Reshaping a nanobody against TsgA13

The starting design was a 123-residue nanobody modelled against a patch of helices, strands and loops on TsgA13, a putative ABC transporter glucose-binding protein from Haloferax volcanii. Every structure here was computed, and every verdict on binding came from a prediction about the interface, not a measurement.

Target sequence: TGGDTGDTDDTEASETTASEGTTSGTTTGDVETTDGGGPSEGETVNAAWVYISEIGDLGWSWAHDQARQAVDEQYDWLETEYTEAVAPSDSERVFEQYAQGDVDVIFGTTFGYQDPMYAVAEDYPDTVFEHATGYRTRENMGRYMGRIYEPRYLAGQATGMVTENNTIGYVAAFPIPEVVRSINAMALGARSVNPEATFKVRWVNAWFDPPTAREAANALIDEGCDVIAQEQDSPAAVRAASDAGVWTSGYNAPMGQFGGENYLISPIWDWTEFYGPTLESLHEGSWEADAFWGGMETGVPMLDEWGPNVSQEVKDQVAATEEQILNDELDVWAGSAFEGESDEFLFQEMSSFVEGVEGEVPS

Starting nanobody: EVQLVESGGGLVQPGGSLRLSCAASGFTFRSYRMYWVRQAPGKGLEWVSEISTGGSLTKYPDSVKGRFTISRDNAKNTLYLQMNSLRPEDTAVYYCARGSTYYQWGSGYFDYRGQGTLVTVSS

Modelled complex:
């Protein structure tokens, strides 16, 4: 698709020949202008990341920044920069500042950046934008996310096998499709091996709030949950479970050091498997806006390493199921209310719990 | 039980090529970064290459960059090292080694290695 560019109106070439068409642009030897903006083939790529939180948090922003560091080291033609702890209300200014400079691609890494990035992308059509977790695109703005519900299902099986109380606690962020999808997948996984397993959910209503996440975990333990899972941008719930001697599954980053002897395993991210190919496509001049929705087959959503006290029986069960997911032999949603739903629905519309999750999703 | 079994070593003339393979078992291969490391006679271990879990990123020291290529086939649980333009100083026992998600890309840390395969580059 590298030959299918959207640049059919090149009247700008005649109007810019005084400065551009006669000097620099023609020396690159490219066949076509870039689709959706970005640098000409073979030139340096300047990339910027915008993070909701600090990169040292061992959470979502940390995972993205590990990948930024890796690609920065990998590619001699790549220069990277980042701005951390950018609230959504401040993000439009940050995106605009980068777009006004010599940044070729801007990665906005949180859901709340959607409308700010969408607005800036319209005003800066020569800059490429990529939005993690979003659902809007432009010719110069792609979106990306991984099917974390696949490793959530697998971690769910582990929770279902180790629980003795049949009650698993989930410390959740916000009642949006992304989080509901993760809760449902974990419950389906647990119940695939333990039909009596039930889930109790507590909503922190923040991605990062370690004190509140810890309190939620402790409350769930007090209610009888003997396994704690979480969807937070910190290890606080995992630490709370470990302190209480309760099995635990984290999120985002490997968390064995925080879960200690009670650690199960965590769904985590390896964003290098997205950023590497994406930045290469920008360098080659073949980038196109897309809606990346990659599963475990891409390596982006994955599981980390098993905790020290997890039995071989649990490991064997999860490995067998993982192989089925990788071979397209298992639909995570099979037998549930969401069986047969499109990827778009799963991404944008899921707003109710599956059987075994207590209560209702708040509106 | 974690097992890493290297093969493909042998005697080759300077300028020649070899392809090493490493068969992995006893763990979820796709979840781990992998390394090739080597040990020349009388020397310590030297890292030779690192590859990310999905294979999108690779890293090499200057001594082998441009001549060696690491790759992996996650469906076959196999790691490879293609070695071109071999030199006498590449003579070493080459080991396949398993990294960890707990360490930063490029850290050099690994927790298991195989028994190795000998590569001898000699005229």
């Amino acid at each position: 698709t590298g030959g299918d560019t959207g640049d059919t109106d090149d009247t700008e070439a005649s109007e810019t020949t005084a400065s551009e068409g006669t000097t620099s642009g023609t020396t690159t030897g490219d066949v076509e202008t870039t689709d959706g903006g970005g640098p000409s083939e073979g030139e340096t790529v300047n990339a910027a990341w915008v993070y909701i939180s600090e990169i040292g948090d061992l959470g979502w922003s940390w995972a993205h920044d590990q990948a930024r560091q890796a690609v920065d080291e990998q590619y001699d033609w790549l220069e990277t920069e980042y701005t951390e702890a950018v609230a959504p209300s401040d993000s439009e200014r940050v995106f605009e500042q980068y777009a006004q400079g010599d940044v070729d691609v801007i990665f906005g890494t949180t859901f709340g950046y959607q409308d700010p990035m969408y607005a800036v992308a319209e005003d800066y059509p020569d800059t490429v934008f990529e939005h993690a977790t979003g659902y809007r695109t432009r010719e110069n703005m792609g979106r990306y996310m991984g099917r974390i519900y696949e490793p959530r299902y697998l971690a769910g099986q582990a929770t279902g096998m180790v629980t003795e109380n049949n009650t698993i606690g989930y410390v959740a962020a916000f009642p949006i499709p992304e989080v509901v999808r993760s809760i449902n997948a974990m419950a389906l996984g647990a119940r695939s091996v333990n039909p009596e397993a039930t889930f109790k959910v507590r909503w922190v209503n923040a991605w990062f709030d370690p004190p509140t996440a810890r309190e939620a975990a402790n409350a769930l333990i007090d209610e009888g949950c003997d396994v704690i899972a979480q969807e937070q941008d910190s290890p606080a719930a995992v630490r709370a479970a470990s302190d209480a001697g309760v099995w635990t599954s984290g999120y985002n980053a490997p968390m064995g050091q925080f879960g200690g002897e009670n650690y199960l395993i965590s769904p985590i991210w390896d964003w290098t498997e997205f950023y590497g190919p994406t930045l290469e496509s920008l360098h080659e001049g073949s980038w196109e806006a897309d809606a990346f929705w990659g599963g475990m087959e891409t390596g982006v959503p994955m599981l980390d390493e098993w905790g020290p006290n997890v039995s071989q029986e649990v490991k064997d069960q999860v490995a067998a199921t993982e192989e089925q997911i990788l071979n397209d032999e298992l639909d995570v949603w099979a037998g549930s209310a969401f069986e047969g739903e499109s990827d778009e629905f799963l991404f944008q519309e899921m707003s109710s719990f599956v059987e075994g999750v207590e209560g209702e999703v708040p509106s | 039980e974690v097992q890493l079994v290297e093969s493909g070593g042998g005697l080759v003339q300077p300028g020649g090529s070899l392809r090493l393979s490493c068969a992995a078992s006893g763990f979820t291969f796709r979840s781990y970064r992998m390394y090739w490391v080597r040990q020349a006679p009388g020397k310590g271990l030297e890292w030779v290459s690192e590859i990310s879990t999905g294979g999108s990123l690779t890293k090499y020291p200057d001594s082998v960059k441009g001549r060696f290529t690491i790759s992996r086939d996650n469906a076959k649980n196999t790691l490879y090292l293609q070695m071109n333009s071999l030199r006498p100083e590449d003579t070493a026992v080459y080991y396949c080694a398993r990294g960890s998600t707990y360490y930063q890309w490029g850290s050099g840390y690994f927790d298991y290695r195989g028994q190795g395969t000998l590569v001898t580059v000699s005229s």

Residues are numbered sequentially along each chain, without an antibody scheme. The binder's CDR2 loop gathered around target Glu273, with hydrogen bonds from Ser52, Gly54, Gly55 and Ser56, while its Leu57 and Lys59 met the target helix carrying Ala70 and Glu73. CDR1 and CDR3 both reached target Glu305. Each round applied swaps to the best design so far, called the template.

1. T101P and Y109T both altered CDR3. The backbone of Thr101 had hydrogen-bonded to target Glu305, while Tyr109 had no steady contact. The variant was predicted to bind about as well as the template, which stayed in place. Proline has no backbone NH to donate, but it rested against target Met302 and Glu305, perhaps making up for the lost bond.

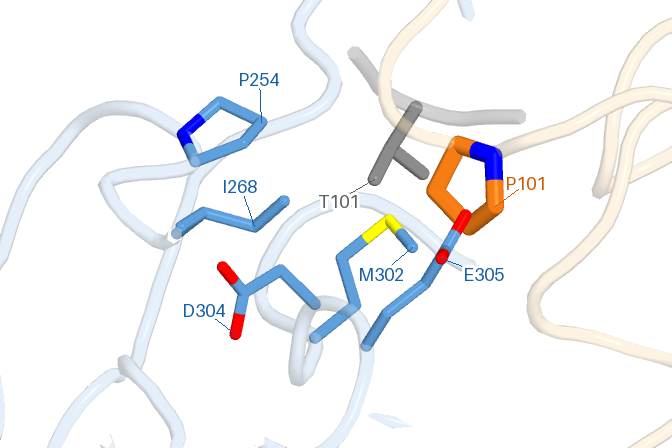
T101P beside target Met302, Asp304 and Glu305, with the old side chain gray, the new one orange and target residues blue. Only one of the repeated predictions is pictured each time, with dashes for its possible hydrogen bonds; the text goes by what most predictions agree on, which may be fewer bonds.

2. Q104P, paired with Y109T, replaced a CDR3 glutamine that hydrogen-bonded to target Gln69. The calculation probably disfavored this pair, and it was dropped. No reliable pose emerged, so losing that bond and stiffening the loop were only possible explanations.

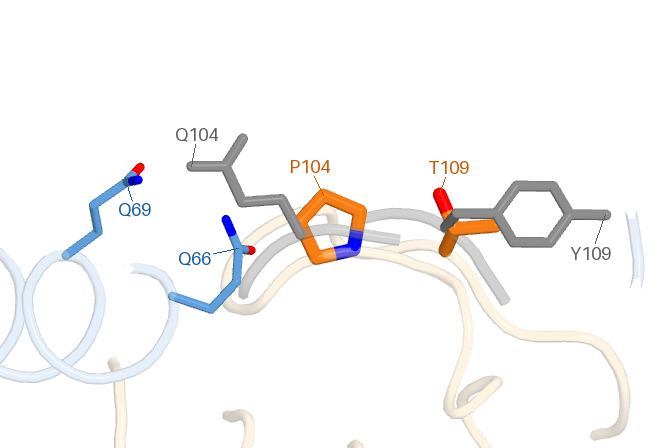
Q104P and Y109T, with target Gln66 and Gln69.

3. T53M and G55N fell in CDR2. Thr53 had hydrogen-bonded to target Asp270 and touched Met302, and the Gly55 backbone had bonded to target Glu273. The modelled interaction became far weaker, and the template was kept. The variant could not be placed with confidence; larger side chains may have crowded a loop that fitted closely around the glutamate.

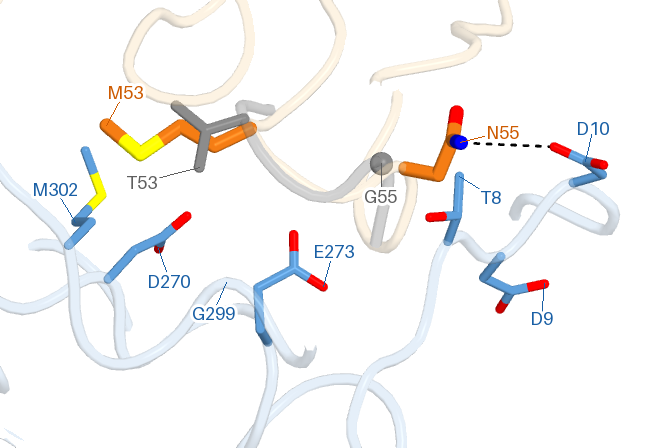
T53M and G55N near target Asp270, Glu273, Gly299 and Met302.

4. R33K in CDR1 came with Y109T, and neither original residue had a steady partner on the target. By the model, this variant was far less likely to bind, so it was discarded. Its pose was uncertain, and contacts did not explain the loss. Because Y109T had been tolerated in round 1, suspicion fell on the removal of Arg33, which might have supported the binder's own loops.

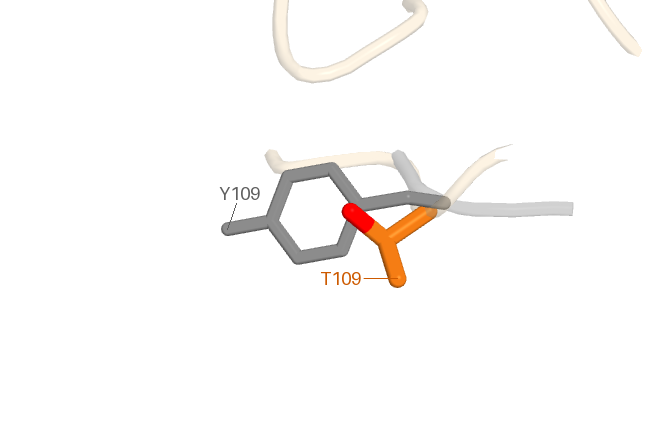
Y109T, with the old binder laid onto the new pose and no target residue close enough to draw.

5. G99D, again with Y109T, changed a CDR3 glycine that only grazed target Glu305. The pair was predicted to bind worse and was set aside. There was no dependable pose to inspect, but aspartate could have repelled the glutamate or restricted a backbone that needed glycine's freedom.

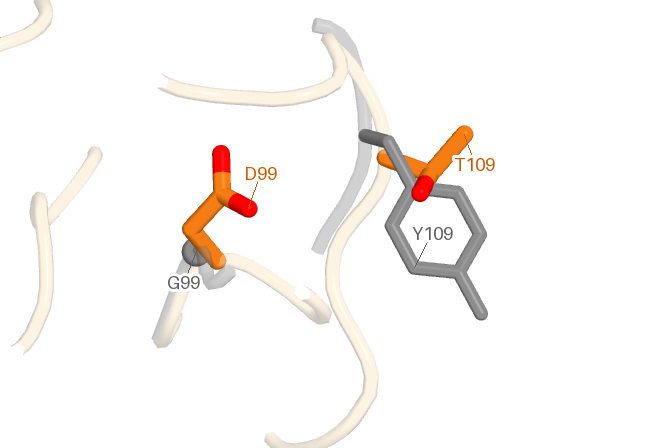
G99D and Y109T, with the old binder superimposed on the new pose.

6. K65E in the framework accompanied Y109T, both at positions without lasting target contact. The calculation favored this pair, and it became the template. Neither new residue engaged the target, but the pose shifted. Binder Arg30 now met target Glu322, Tyr32 hydrogen-bonded to target Glu305, and Ser56 bonded to the backbone of target Thr272. Binder Ser100 and Thr101 lost their bonds to Glu305, and Leu57 left target Val71. The benefit seemed indirect and could not be assigned to either swap alone.

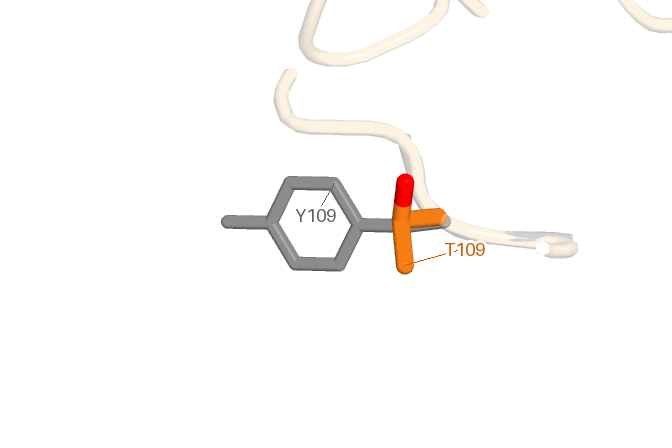
The Y109T site, with the old binder overlaid on the new pose.

7. P61A in the framework and T109E in CDR3 changed residues that had no steady hold on the target. Predicted binding hardly moved, and neither was kept. The new side chains also found no partner, while a few contacts elsewhere, including binder Leu57 against target Gln74, disappeared at no evident cost.

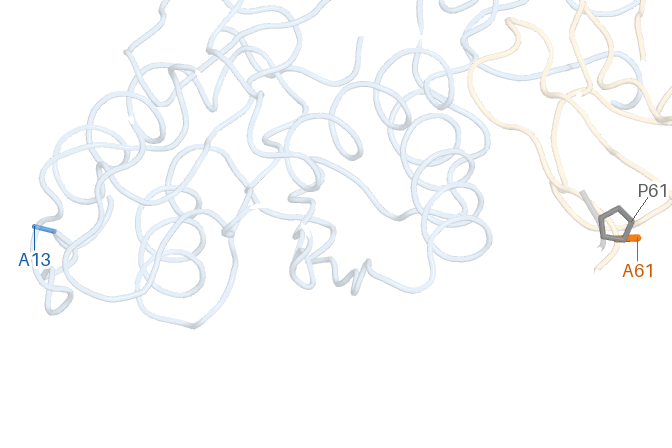
P61A, with target Ala13.

8. Y102W was combined with T109D. In the template's shifted pose, binder Tyr102 lay among target Trp62, Pro254, Ile268, Asp270 and Met302, whereas Thr109 had no regular partner. The modelled interaction stayed about as strong, leaving the template unchanged. Tryptophan touched the same residues, suggesting that this largely hydrophobic patch accepted either aromatic side chain. Asp109 made no steady contact, though binder Arg98 gained a salt bridge to target Glu305.

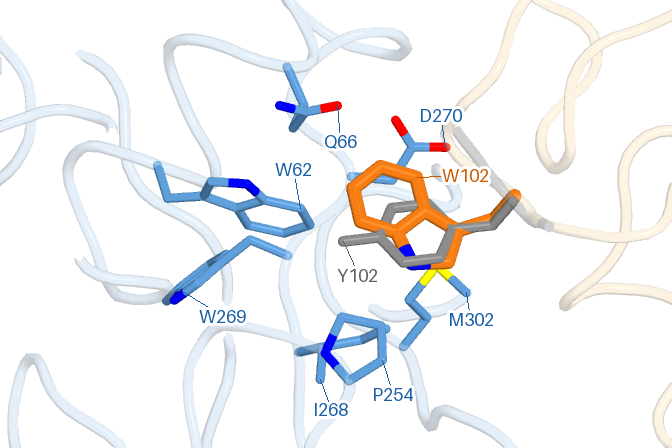
Y102W among target Trp62, Pro254, Ile268, Asp270 and Met302.

9. Y102W alone replaced the tyrosine on that same patch. The calculation showed no real preference, so the template stood. The larger ring also reached target Trp269, while binder Arg30 traded its salt bridge with target Glu322 for a bond to the backbone of target Glu297. Extra aromatic surface was apparently not enough by itself.

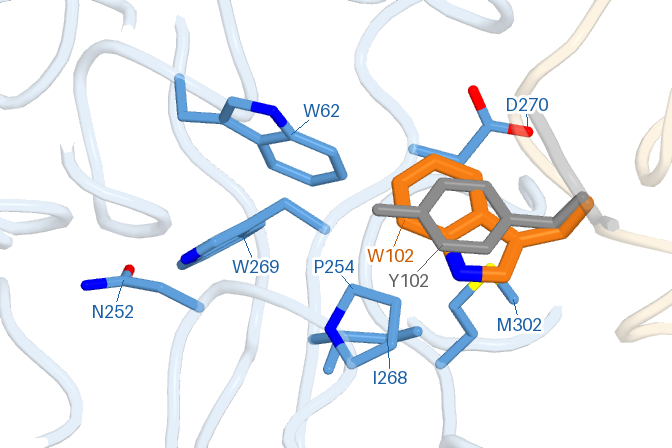
Y102W with target Trp62, Pro254, Ile268, Trp269 and Met302.

10. P61A alone revisited the framework proline, which lacked a stable contact. The variant was about equally likely to bind, by the model, and was not adopted. Alanine was similarly unengaged, and binder Tyr103 lost its contact with target Gln66, as it had in round 7.

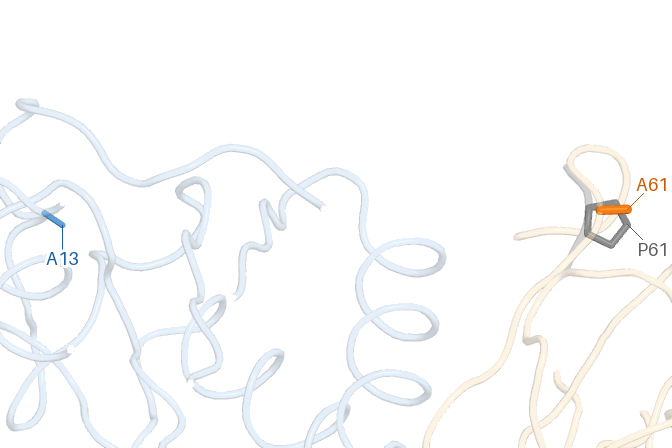
The P61A site and target Ala13.

11. R30N and K59Y each replaced a positive residue. Binder Arg30 had formed a salt bridge with target Glu322 and leaned on Leu326, while binder Lys59 had paired with target Glu73. The variant was predicted to bind far worse and was rejected. No trustworthy pose remained. Losing both charge pairs on this acidic surface was a plausible cause, although their separate shares were unknown.

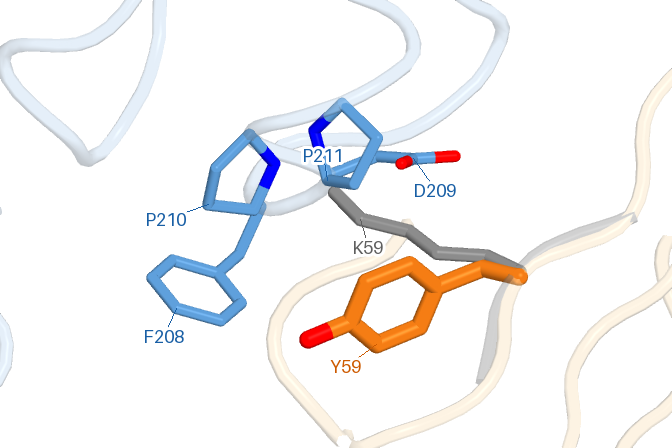
K59Y, with the old binder laid onto the new pose near target Phe208, Asp209, Pro210 and Pro211.

12. T28I in CDR1 joined Y102W and T109D. Thr28 had just brushed target Trp306, Tyr102 occupied the patch by target Trp62, and Thr109 had no steady contact. The modelled interaction grew far stronger, and all three swaps entered the template. Ile28 nestled against target Glu305 and Trp306, and its backbone hydrogen-bonded to Glu305. Trp102 lay against target Trp62, Gln66, Asp270 and Met302, while Asp109 remained unpaired. Round 8 had differed only in lacking T28I, so that swap accounted for the gain in this background. Isoleucine's larger, nonpolar side chain probably suited the target's tryptophan better and helped seat the backbone.

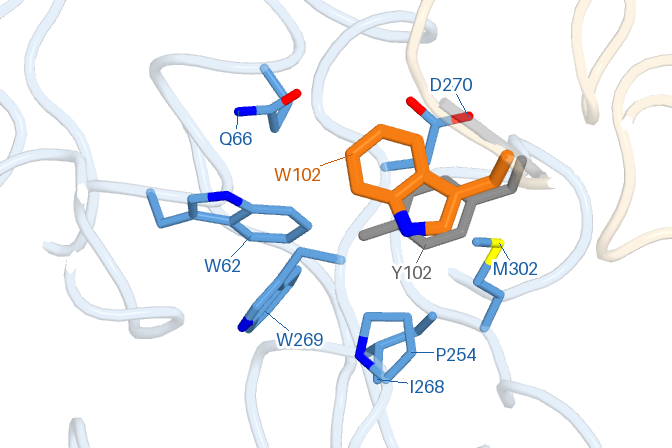
Y102W beside target Trp62, Gln66, Asp270 and Met302.

13. G54K, S56N and W105M spanned CDR2 and CDR3. Gly54 and Ser56 had hydrogen-bonded to target Glu273, with the serine also contacting target Thr272 and Pro277. Trp105 had lain along target Ala70, Glu73 and Gln74, bonding to the last. The calculation heavily disfavored the trio, and none was retained. Without a credible pose the cause was uncertain, but crowding CDR2 and removing a broad ring from the target helix could both have contributed.

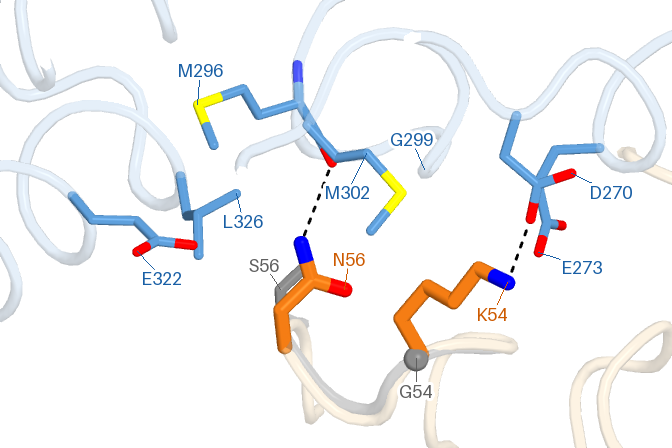
G54K and S56N, with the old binder laid onto the new pose near target Asp270, Glu273 and Met302.

14. P61A, R98K, S100K, Q104L and Y112S arrived together. Binder Arg98 had lightly touched target Glu305, and the others had no steady contact in this template. The variant was predicted to bind slightly better, and all five swaps were carried forward. Of the new residues, only Leu104 reached the target, skimming Gln66. The contacts did not explain the small gain, and no single swap could claim it.

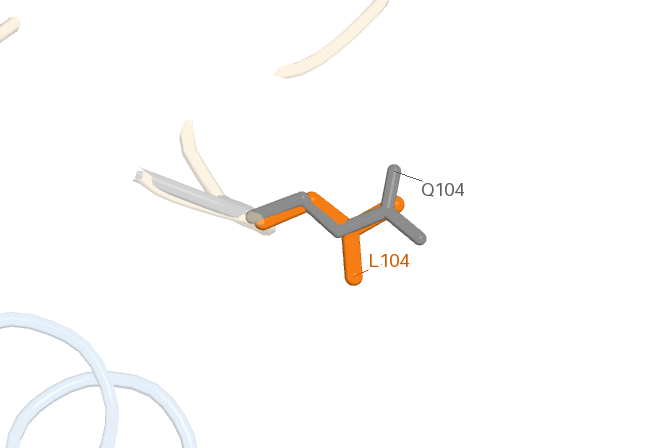
Q104L, with no target residue close enough to draw.

The design from round 14 was the best overall, with a confidently modelled interface, and it was predicted to bind far better than the start. It carried T28I, P61A, K65E, R98K, S100K, Y102W, Q104L, Y109D and Y112S.

Final nanobody: EVQLVESGGGLVQPGGSLRLSCAASGFIFRSYRMYWVRQAPGKGLEWVSEISTGGSLTKYADSVEGRFTISRDNAKNTLYLQMNSLRPEDTAVYYCAKGKTWYLWGSGDFDSRGQGTLVTVSS

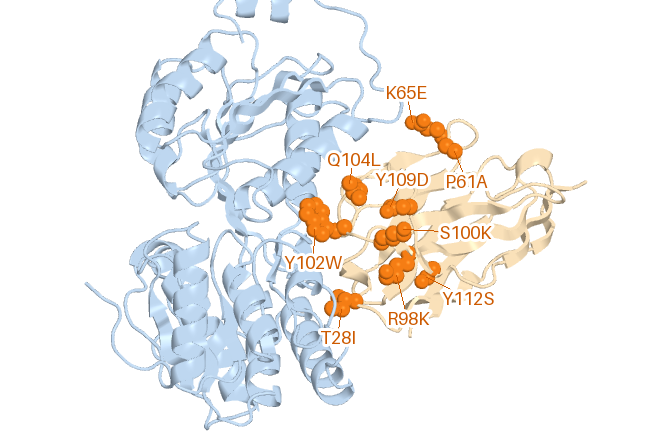
The final complex, with the target pale blue, the binder pale orange and side chains that differ from the start as orange spheres.

For this target, the predictions favored a compact, polar CDR2, with Ser52, Thr53, Gly54 and Ser56 hydrogen-bonding to target Glu273. They also favored keeping the binder's positive Arg30 and Lys59 opposite target Glu322 and Glu73. Nonpolar and aromatic side chains completed the modelled interface: Leu57 and Trp105 by target Ala70 and Gln74, tyrosine or tryptophan at 102 by target Trp62 and Met302, and isoleucine at 28 against target Trp306, the clearest individual gain.

Binder positions 61 and 109 appeared tolerant of change. The combinations to avoid, by the model, were those that enlarged the small CDR2 residues, removed both salt bridges or put aspartate at 99, and probably the one with proline at 104. Arg33 also looked worth preserving, even though it had no steady contact with the target.